Scientist: A phenylalanine on a loop marks the site on our target, the lasso peptide biosynthesis B2 protein from Actinomycetes.

The target sequence is: MIAVGAARLLSGLKPVKVCAVLAFLRRGARPATEGQVLDARRAIVSASLRCAGLACLQRSLAVALLCRSRGVWPTWCTGVRTSPFDAHAWVEVAGKPVGEPYPADHYRKILTVPPLSEDR

The starting nanobody is: EVQLVESGGGLVQPGGSLTLSCAASGSTFSSLSLAWYRQAPGKKRELVAGITFLDYIKYMDSVKGRFTISRDNAKNSVYLQMNSLRAEDTAVYYCAAVDSSGPPTEYWGQGTLVTVSS

The predicted pose of the binder on its target:
């Protein structure tokens, strides 16, 4: 519920500003596994009809924020394609889109916020 | 359903300017990705300029520096400012939108004819 509300507020910002906020928030989180991201996505889609099929930006943000609350972080992505001309927002684990019907190269990535590697 | 209403087409001399407008209704405008396509007789329809709901903008190479796409979310409208028009810009121009709030759905306007001739 809180992650959905925060995602809705963030979706009102320009994507570059969204990236800056997410880059700050990802600090201290471990890379998420595919299972953790799927679990978060299922919870978000179950709690919000808008995230179930209407608002890819809000859904992707809510999934990332819920993952952060659980100590992990997926790669948050935006991208474009030209046939038809369109944009999309989604999350990935290890280069693989999670919960999307499209392959990894369906959209050309524009902005991404990946997990930070632990330097040890 | 999204409805798109185009205006601003017409006859103009080479070197002239024209502004195309497209008003959208039926969905939240700020969540639409909007584009102008054109099709000349005997040619394939081609993307002229586009602006996504994330404000990413693309122009075809031959119109860069001459055409400008913009959107006004308060007026639910997308515009194409066409300057330094050439005979090769003669085509039917279509406003198009993609609503990505579910499965991507394409919407198209009726087209407006732009003729560049002396």
């Amino acid at each position: 519920m809180i992650a959905v509300g925060a995602a809705r507020l963030l979706s009102g910002l320009k994507p570059v500003k969204v990236c800056a906020v997410l880059a700050f928030l990802r600090r201290g989180a471990r890379p998420a596994t595919e299972g953790q991201v799927l679990d978060a996505r299922r919870a978000i889609v179950s709690a919000s009809l808008r995230c179930a099929g209407l608002a890819c930006l809000q859904r992707s943000l809510a999934v990332a924020l819920l993952c952060r609350s659980r100590g992990v972080w997926p790669t948050w992505c935006t991208g474009v394609r030209t046939s038809p001309f369109d944009a999309h927002a989604w999350v990935e684990v290890a280069g693989k889109p999670v919960g999307e019907p499209y392959p990894a190269d369906h959209y050309r990535k524009i902005l991404t916020v990946p997990p930070l590697s632990e330097d040890r | 359903e999204v409805q798109l209403v185009e205006s601003g087409g017409g006859l103009v001399q080479p070197g002239g300017s024209l502004t195309l407008s497209c008003a959208a209704s039926g969905s939240t405008f700020s969540s639409l990705s909007l584009a102008w396509y054109r099709q000349a007789p005997g040619k394939k329809r081609e993307l002229v300029a586009g602006i996504t709901f994330l404000d990413y903008i693309k122009y075809m190479d031959s119109v860069k520096g001459r055409f400008t796409i913009s959107r006004d979310n308060a007026k639910n409208s997308v515009y194409l400012q066409m300057n330094s028009l050439r005979a090769e810009d003669t085509a039917v121009y279509y406003c198009a939108a993609v609503d990505s709030s579910g499965p991507p759905t394409e919407y198209w306007g009726q087209g407006t004819l732009v003729t560049v001739s002396s």

Colleague: The structures and binding changes we discuss are all computed, not measured. Numbering runs sequentially along each chain rather than by an antibody scheme, and every swap is in the binder. Each variant is compared with the template, the best design so far.

Scientist: Can I order E106->R, in CDR3, without worrying about losing binding?

Colleague: Yes, binding is predicted to improve, and this becomes the template. Both side chains rest against target P84. Binder F53 gains target H88, although hydrogen bonds from binder S33 and Y56 disappear. The charge reversal may help, but the contacts don't clearly explain the gain.

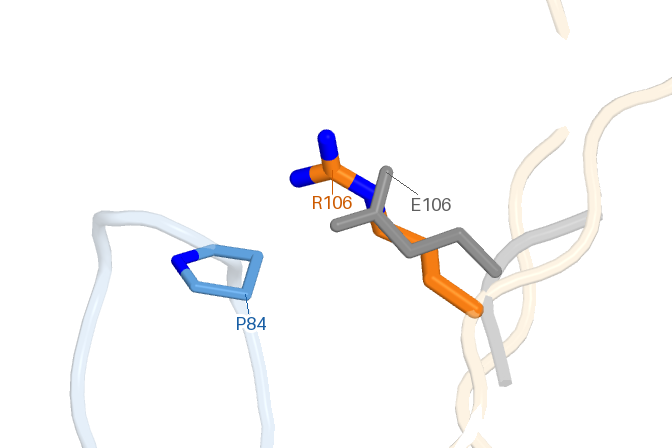
E106->R beside target P84, with the old side chain gray, the new one orange and target residues blue. Only one of the repeated predictions is pictured each time, with dashes for its possible hydrogen bonds; the text goes by what most predictions agree on, which may be fewer bonds.

Scientist: True or false: S100->I, in CDR3, would favor binding.

Colleague: False; predicted binding falls sharply, so the template stays. Serine only grazes target C56 and A87. Isoleucine presses against both, plus target L57 and H88, and makes a backbone hydrogen bond with L57. However, binder F53 loses target C56, so the larger residue may be crowding its neighbor.

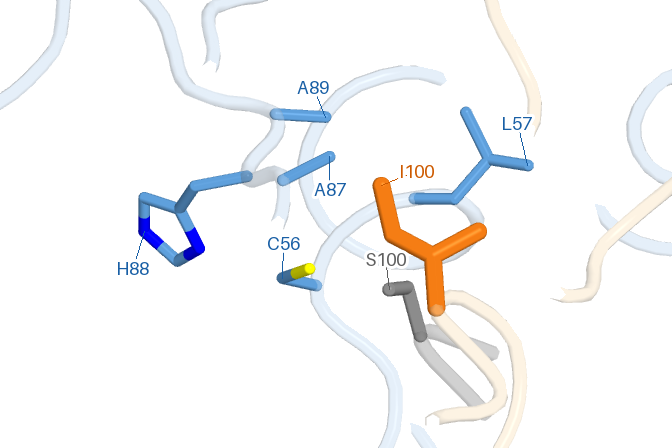
S100->I near target C56, L57, A87 and H88, with the old binder laid onto the new pose.

Scientist: Sort S31->R + A35->S + D55->Q into a bin: stronger binder, weaker binder, or no change.

Colleague: Weaker binder, by prediction, and none is kept. In CDR1, arginine loses serine's faint contact with target A55, and the new S35 only skims target F85, where alanine sits snugly. In CDR2, glutamine gives up aspartate's salt bridge to target K14. Any of these losses could contribute.

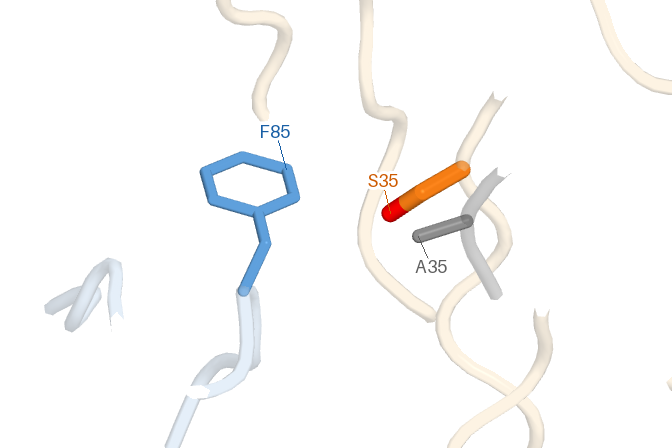
A35->S beside target F85.

Scientist: Choose a label for S31->P + L54->F + S101->K: beneficial, detrimental, or neutral.

Colleague: Beneficial in the model, and all three enter the template. In CDR2, phenylalanine keeps leucine's contacts with target T78 and I110 and spreads onto P15, G79, A87 and L111, a largely nonpolar surface suited to a ring. In CDR3, lysine replaces serine's glancing contacts with a hydrogen bond to the backbone of target A52 and contact with target G53. Proline, like the serine it replaces, hardly reaches the target. No single swap can take the credit.

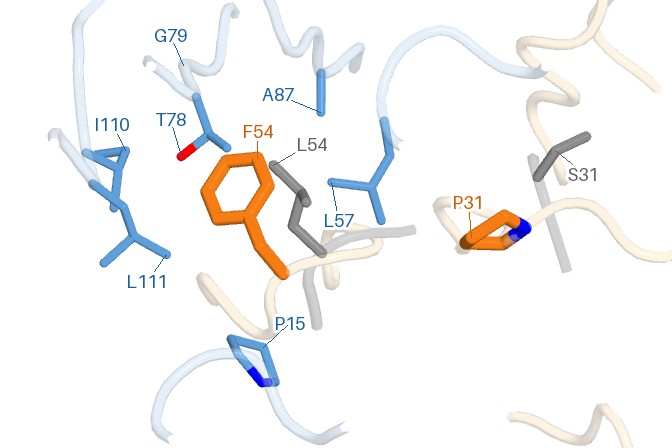
L54->F and S31->P with target P15, L57, T78, A87, I110 and L111.

Scientist: Is F54->I safe to order?

Colleague: Yes, binding is expected to hold about steady, though the template keeps phenylalanine. Isoleucine covers less of the target, retaining T78 and I110 and adding V80. Apparently this position can manage without an aromatic ring.

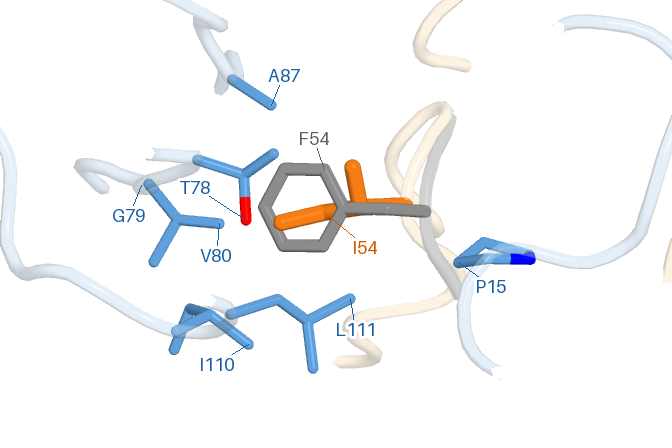
F54->I among target P15, T78, V80, A87 and I110.

Scientist: True or false: S30->T, in CDR1, would favor binding.

Colleague: False; predicted binding is essentially unaffected, and serine stays. Either residue just brushes target A55, so the extra methyl group seems to have little to engage.

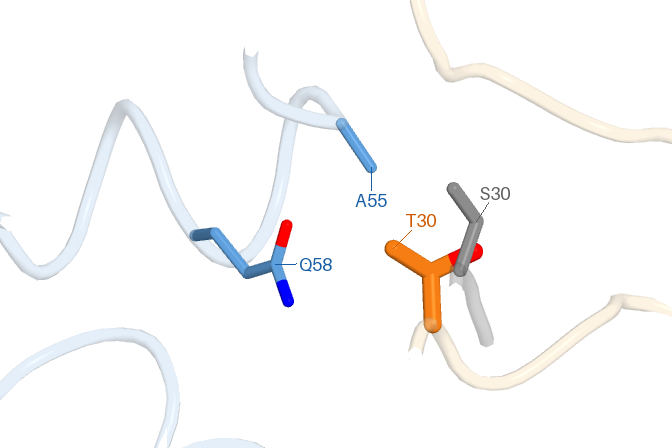
S30->T near target A55 and Q58.

Scientist: Which bin takes F54->L + K101->S + R106->Q: stronger, weaker, or no change?

Colleague: Much weaker, as computed, so the template stands. Leucine loses the ring's contacts with target G79, I110 and L111. Serine loses lysine's hydrogen bond to the backbone of target A52. Glutamine scarcely reaches target P84 and lacks the bond that arginine now makes to the backbone of target F85. Lost packing, hydrogen bonds and positive charge could all matter, and we can't separate them.

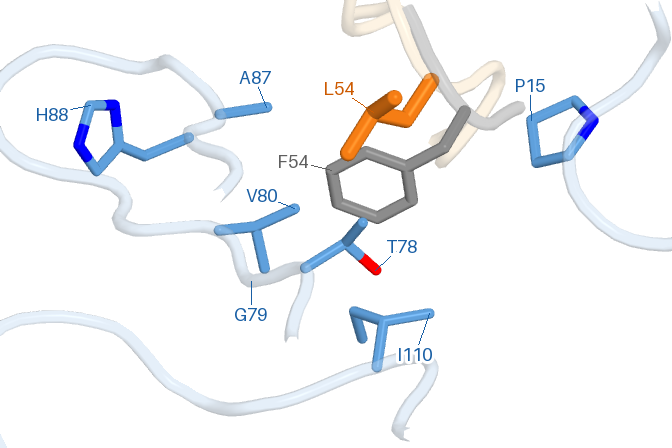
F54->L with target P15, T78, G79, A87 and I110.

Scientist: Is D55->F, in CDR2, beneficial, detrimental, or neutral?

Colleague: Detrimental to predicted binding, so aspartate stays. Both residues lie against target P15, so the ring finds no new partner, while binder T52 loses target V80. Aspartate pairs with target K14 in an earlier template, which hints that its charge is useful here.

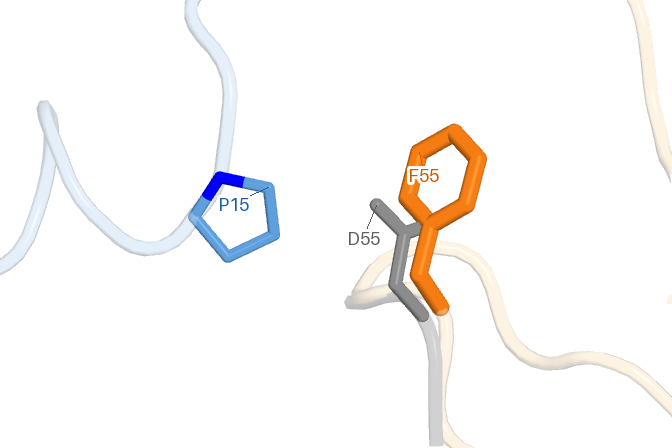
D55->F beside target P15.

Scientist: Can I order Y56->E, also in CDR2, without losing binding?

Colleague: No, binding is predicted to drop steeply, and we keep tyrosine. It lies across target V80 and I110 while hydrogen bonding to target R108. Glutamate forms a salt bridge with that arginine but loses V80, and binder F53 and F54 shed contacts too. The charge pair apparently cannot make up for the lost packing.

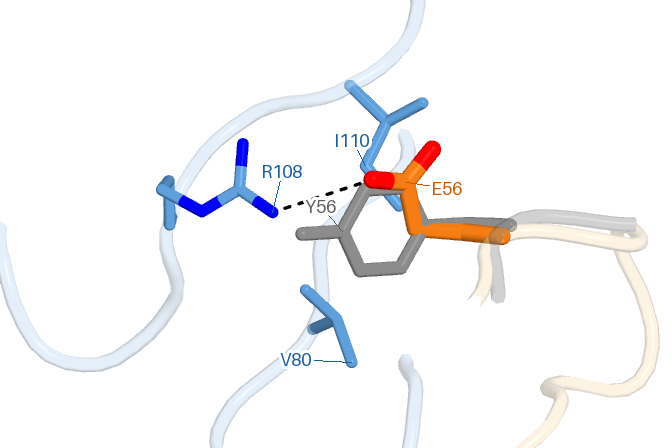
Y56->E with target V80, R108 and I110.

Scientist: True or false: P31->L, in CDR1, would favor binding.

Colleague: True, according to the prediction, and leucine joins the template. Proline only skirts target A55, L57 and Q58, whereas leucine settles against A55 and Q58. Binder S100 also gains a hydrogen bond to the backbone of target C56. The longer nonpolar side chain plausibly closes a gap.

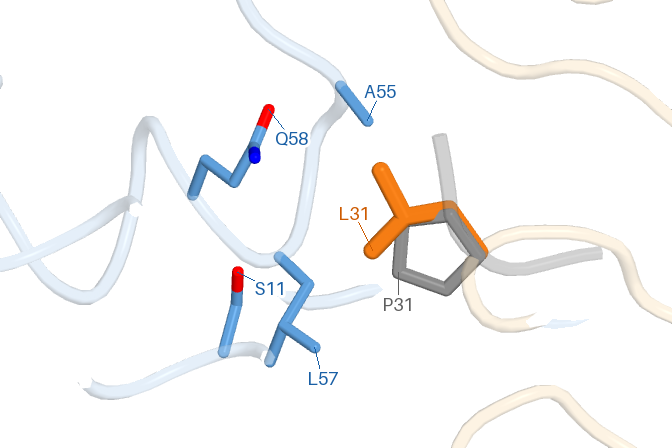
P31->L near target S11, A55, L57 and Q58.

Scientist: Sort Y56->L: stronger, weaker, or no change?

Colleague: A far weaker binder in the model, so tyrosine stays. Leucine keeps target V80 and I110 and adds P15, T78, G79 and L111, but cannot hydrogen bond to target R108. The whole binder shifts, with its L31 losing target A55 and its F53 losing target C56 and A87. Taken with the glutamate result, this suggests that tyrosine's ring and hydroxyl together hold the loop in place.

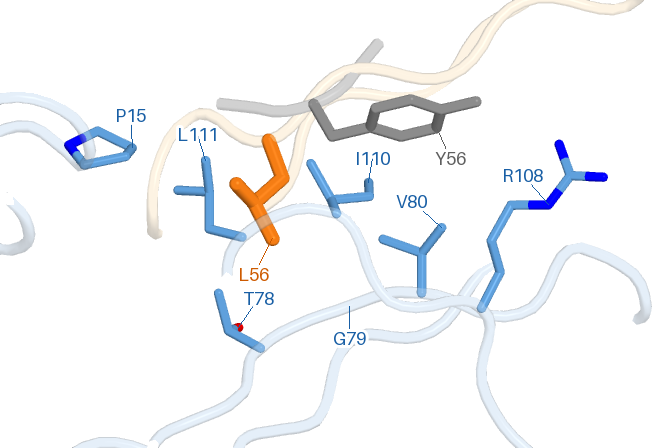
Y56->L among target P15, T78, V80, R108, I110 and L111.

Scientist: What label fits F53->N, in CDR2: beneficial, detrimental, or neutral?

Colleague: Strongly detrimental, by prediction, and the template is unchanged. Phenylalanine nestles among target C56, L57, A87, H88 and A89, bridging a helix and a strand. The small, polar asparagine manages only a graze of target L57, and neighboring binder F54 changes partners. The ring probably acts as an anchor.

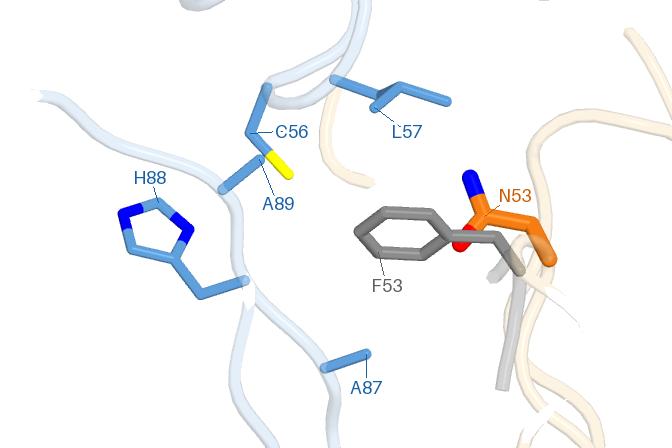
F53->N with target C56, L57, A87, H88 and A89.

Scientist: Could I order L31->R + T52->Y + R106->I without worrying?

Colleague: No, computed binding is far worse, and none carries forward. In the template, leucine meets target A55 and Q58, the CDR2 threonine meets target F85 and A87, and arginine engages target P84 and F85. The variant cannot be placed reliably on the target, so there are no new contacts to explain the drop.

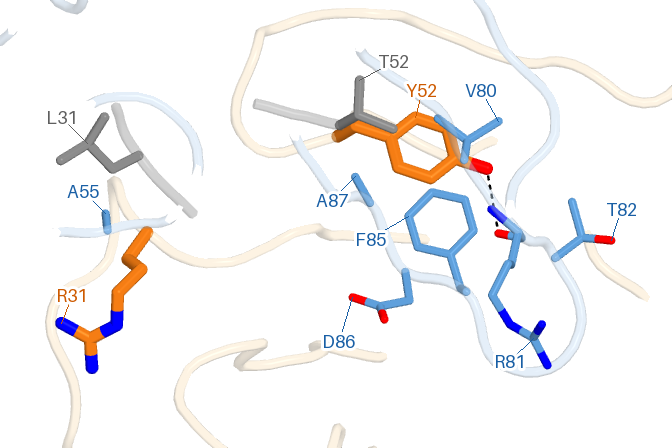
T52->Y and L31->R with target A55, V80, F85 and A87.

Scientist: True or false: S100->V would favor binding.

Colleague: False; modelled binding is about the same, and serine stays. Both residues touch target C56 and hydrogen bond to its backbone, valine through its own backbone. The hydroxyl thus looks dispensable. Valine may fit where the larger isoleucine crowds, though those swaps start from different templates.

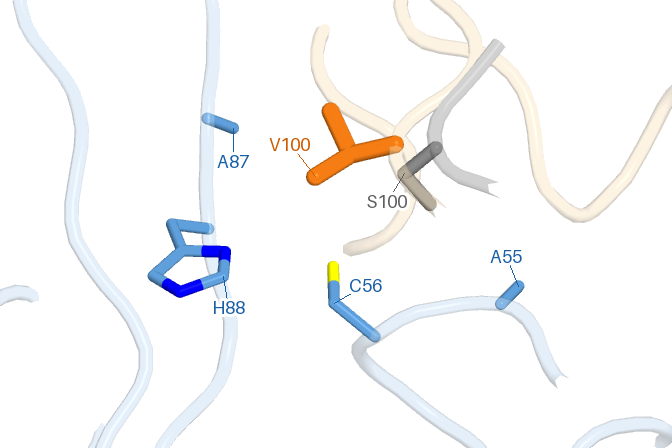
S100->V near target A55, C56, A87 and H88.

Scientist: Where does L34->F, in CDR1, go: stronger, weaker, or no change?

Colleague: No real change is predicted, so leucine remains. Both residues have only marginal contact with target F85, and the added bulk seems to give the interface nothing.

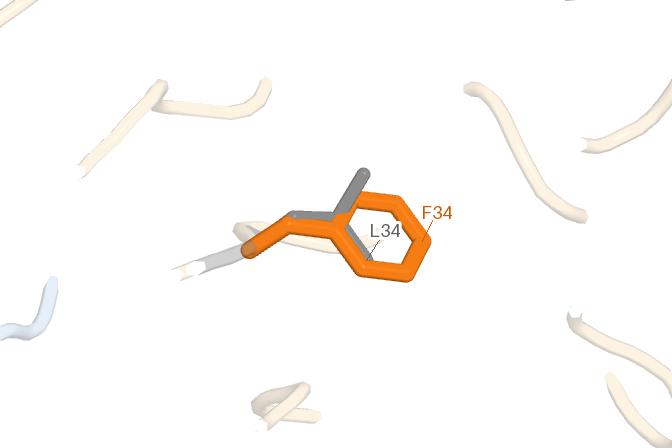
L34->F, with no target residue close enough to be drawn.

Scientist: Choose a label for T52->I + S100->Y + K101->D: beneficial, detrimental, or neutral.

Colleague: Detrimental, with a large predicted loss, so none is kept. Isoleucine retains threonine's contacts with target F85 and A87 and adds V80. Tyrosine hydrogen bonds to the target backbone at A87, where serine uses C56. Aspartate loses lysine's contacts with the target loop from A52 to A55, already faint in this template. Binder F53 also loses target C56 and H88. Crowding by tyrosine is plausible, but this variant doesn't isolate it.

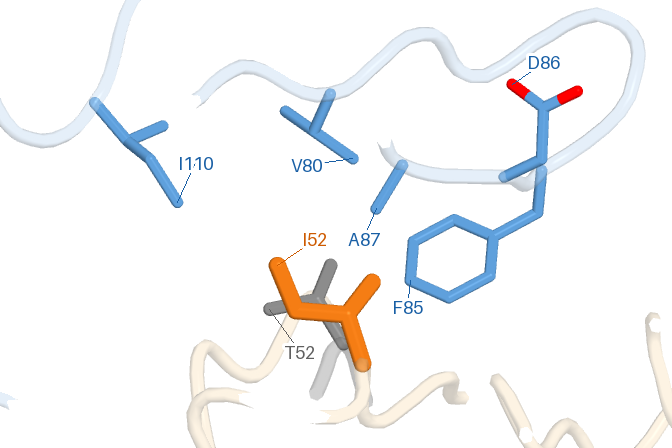
T52->I with target V80, F85, D86, A87 and I110.

Scientist: Which design comes out best overall?

Colleague: The one carrying S31->L + L54->F + S101->K + E106->R, predicted to bind far better than the start, with a confidently modelled interface.

Its sequence is: EVQLVESGGGLVQPGGSLTLSCAASGSTFSLLSLAWYRQAPGKKRELVAGITFFDYIKYMDSVKGRFTISRDNAKNSVYLQMNSLRAEDTAVYYCAAVDSKGPPTRYWGQGTLVTVSS

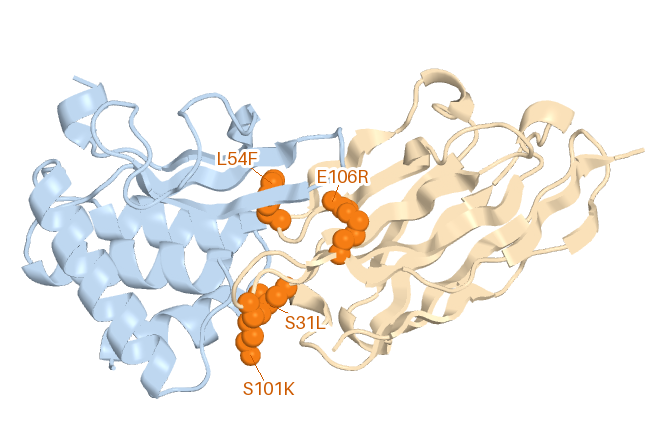
The whole final complex, with the target pale blue, the binder pale orange and side chains that differ from the start as orange spheres.

Scientist: So what does this target want from a binder?

Colleague: The predictions favor an interface built around CDR2. Binder F53 supplies a ring between the target's helix and strand, and binder Y56 combines packing with a hydrogen bond to target R108. Binder position 54 suits a sizable hydrophobe, either phenylalanine or isoleucine, while 55 does better with aspartate than phenylalanine.

Target F85 is held by binder Y37, L47, T52 and R106, with arginine preferred over glutamate at that last position. Elsewhere on the binder, the predictions favor leucine at 31 and a small residue, serine or valine, at 100. Lysine at 101 has support only in combination, and the swaps at 30 and 34 make little difference.

Avoid trading away the rings at binder 53 and 56 or putting bulk at 100. In these models, extra contacts at one position can be a poor bargain when they disturb binder F53.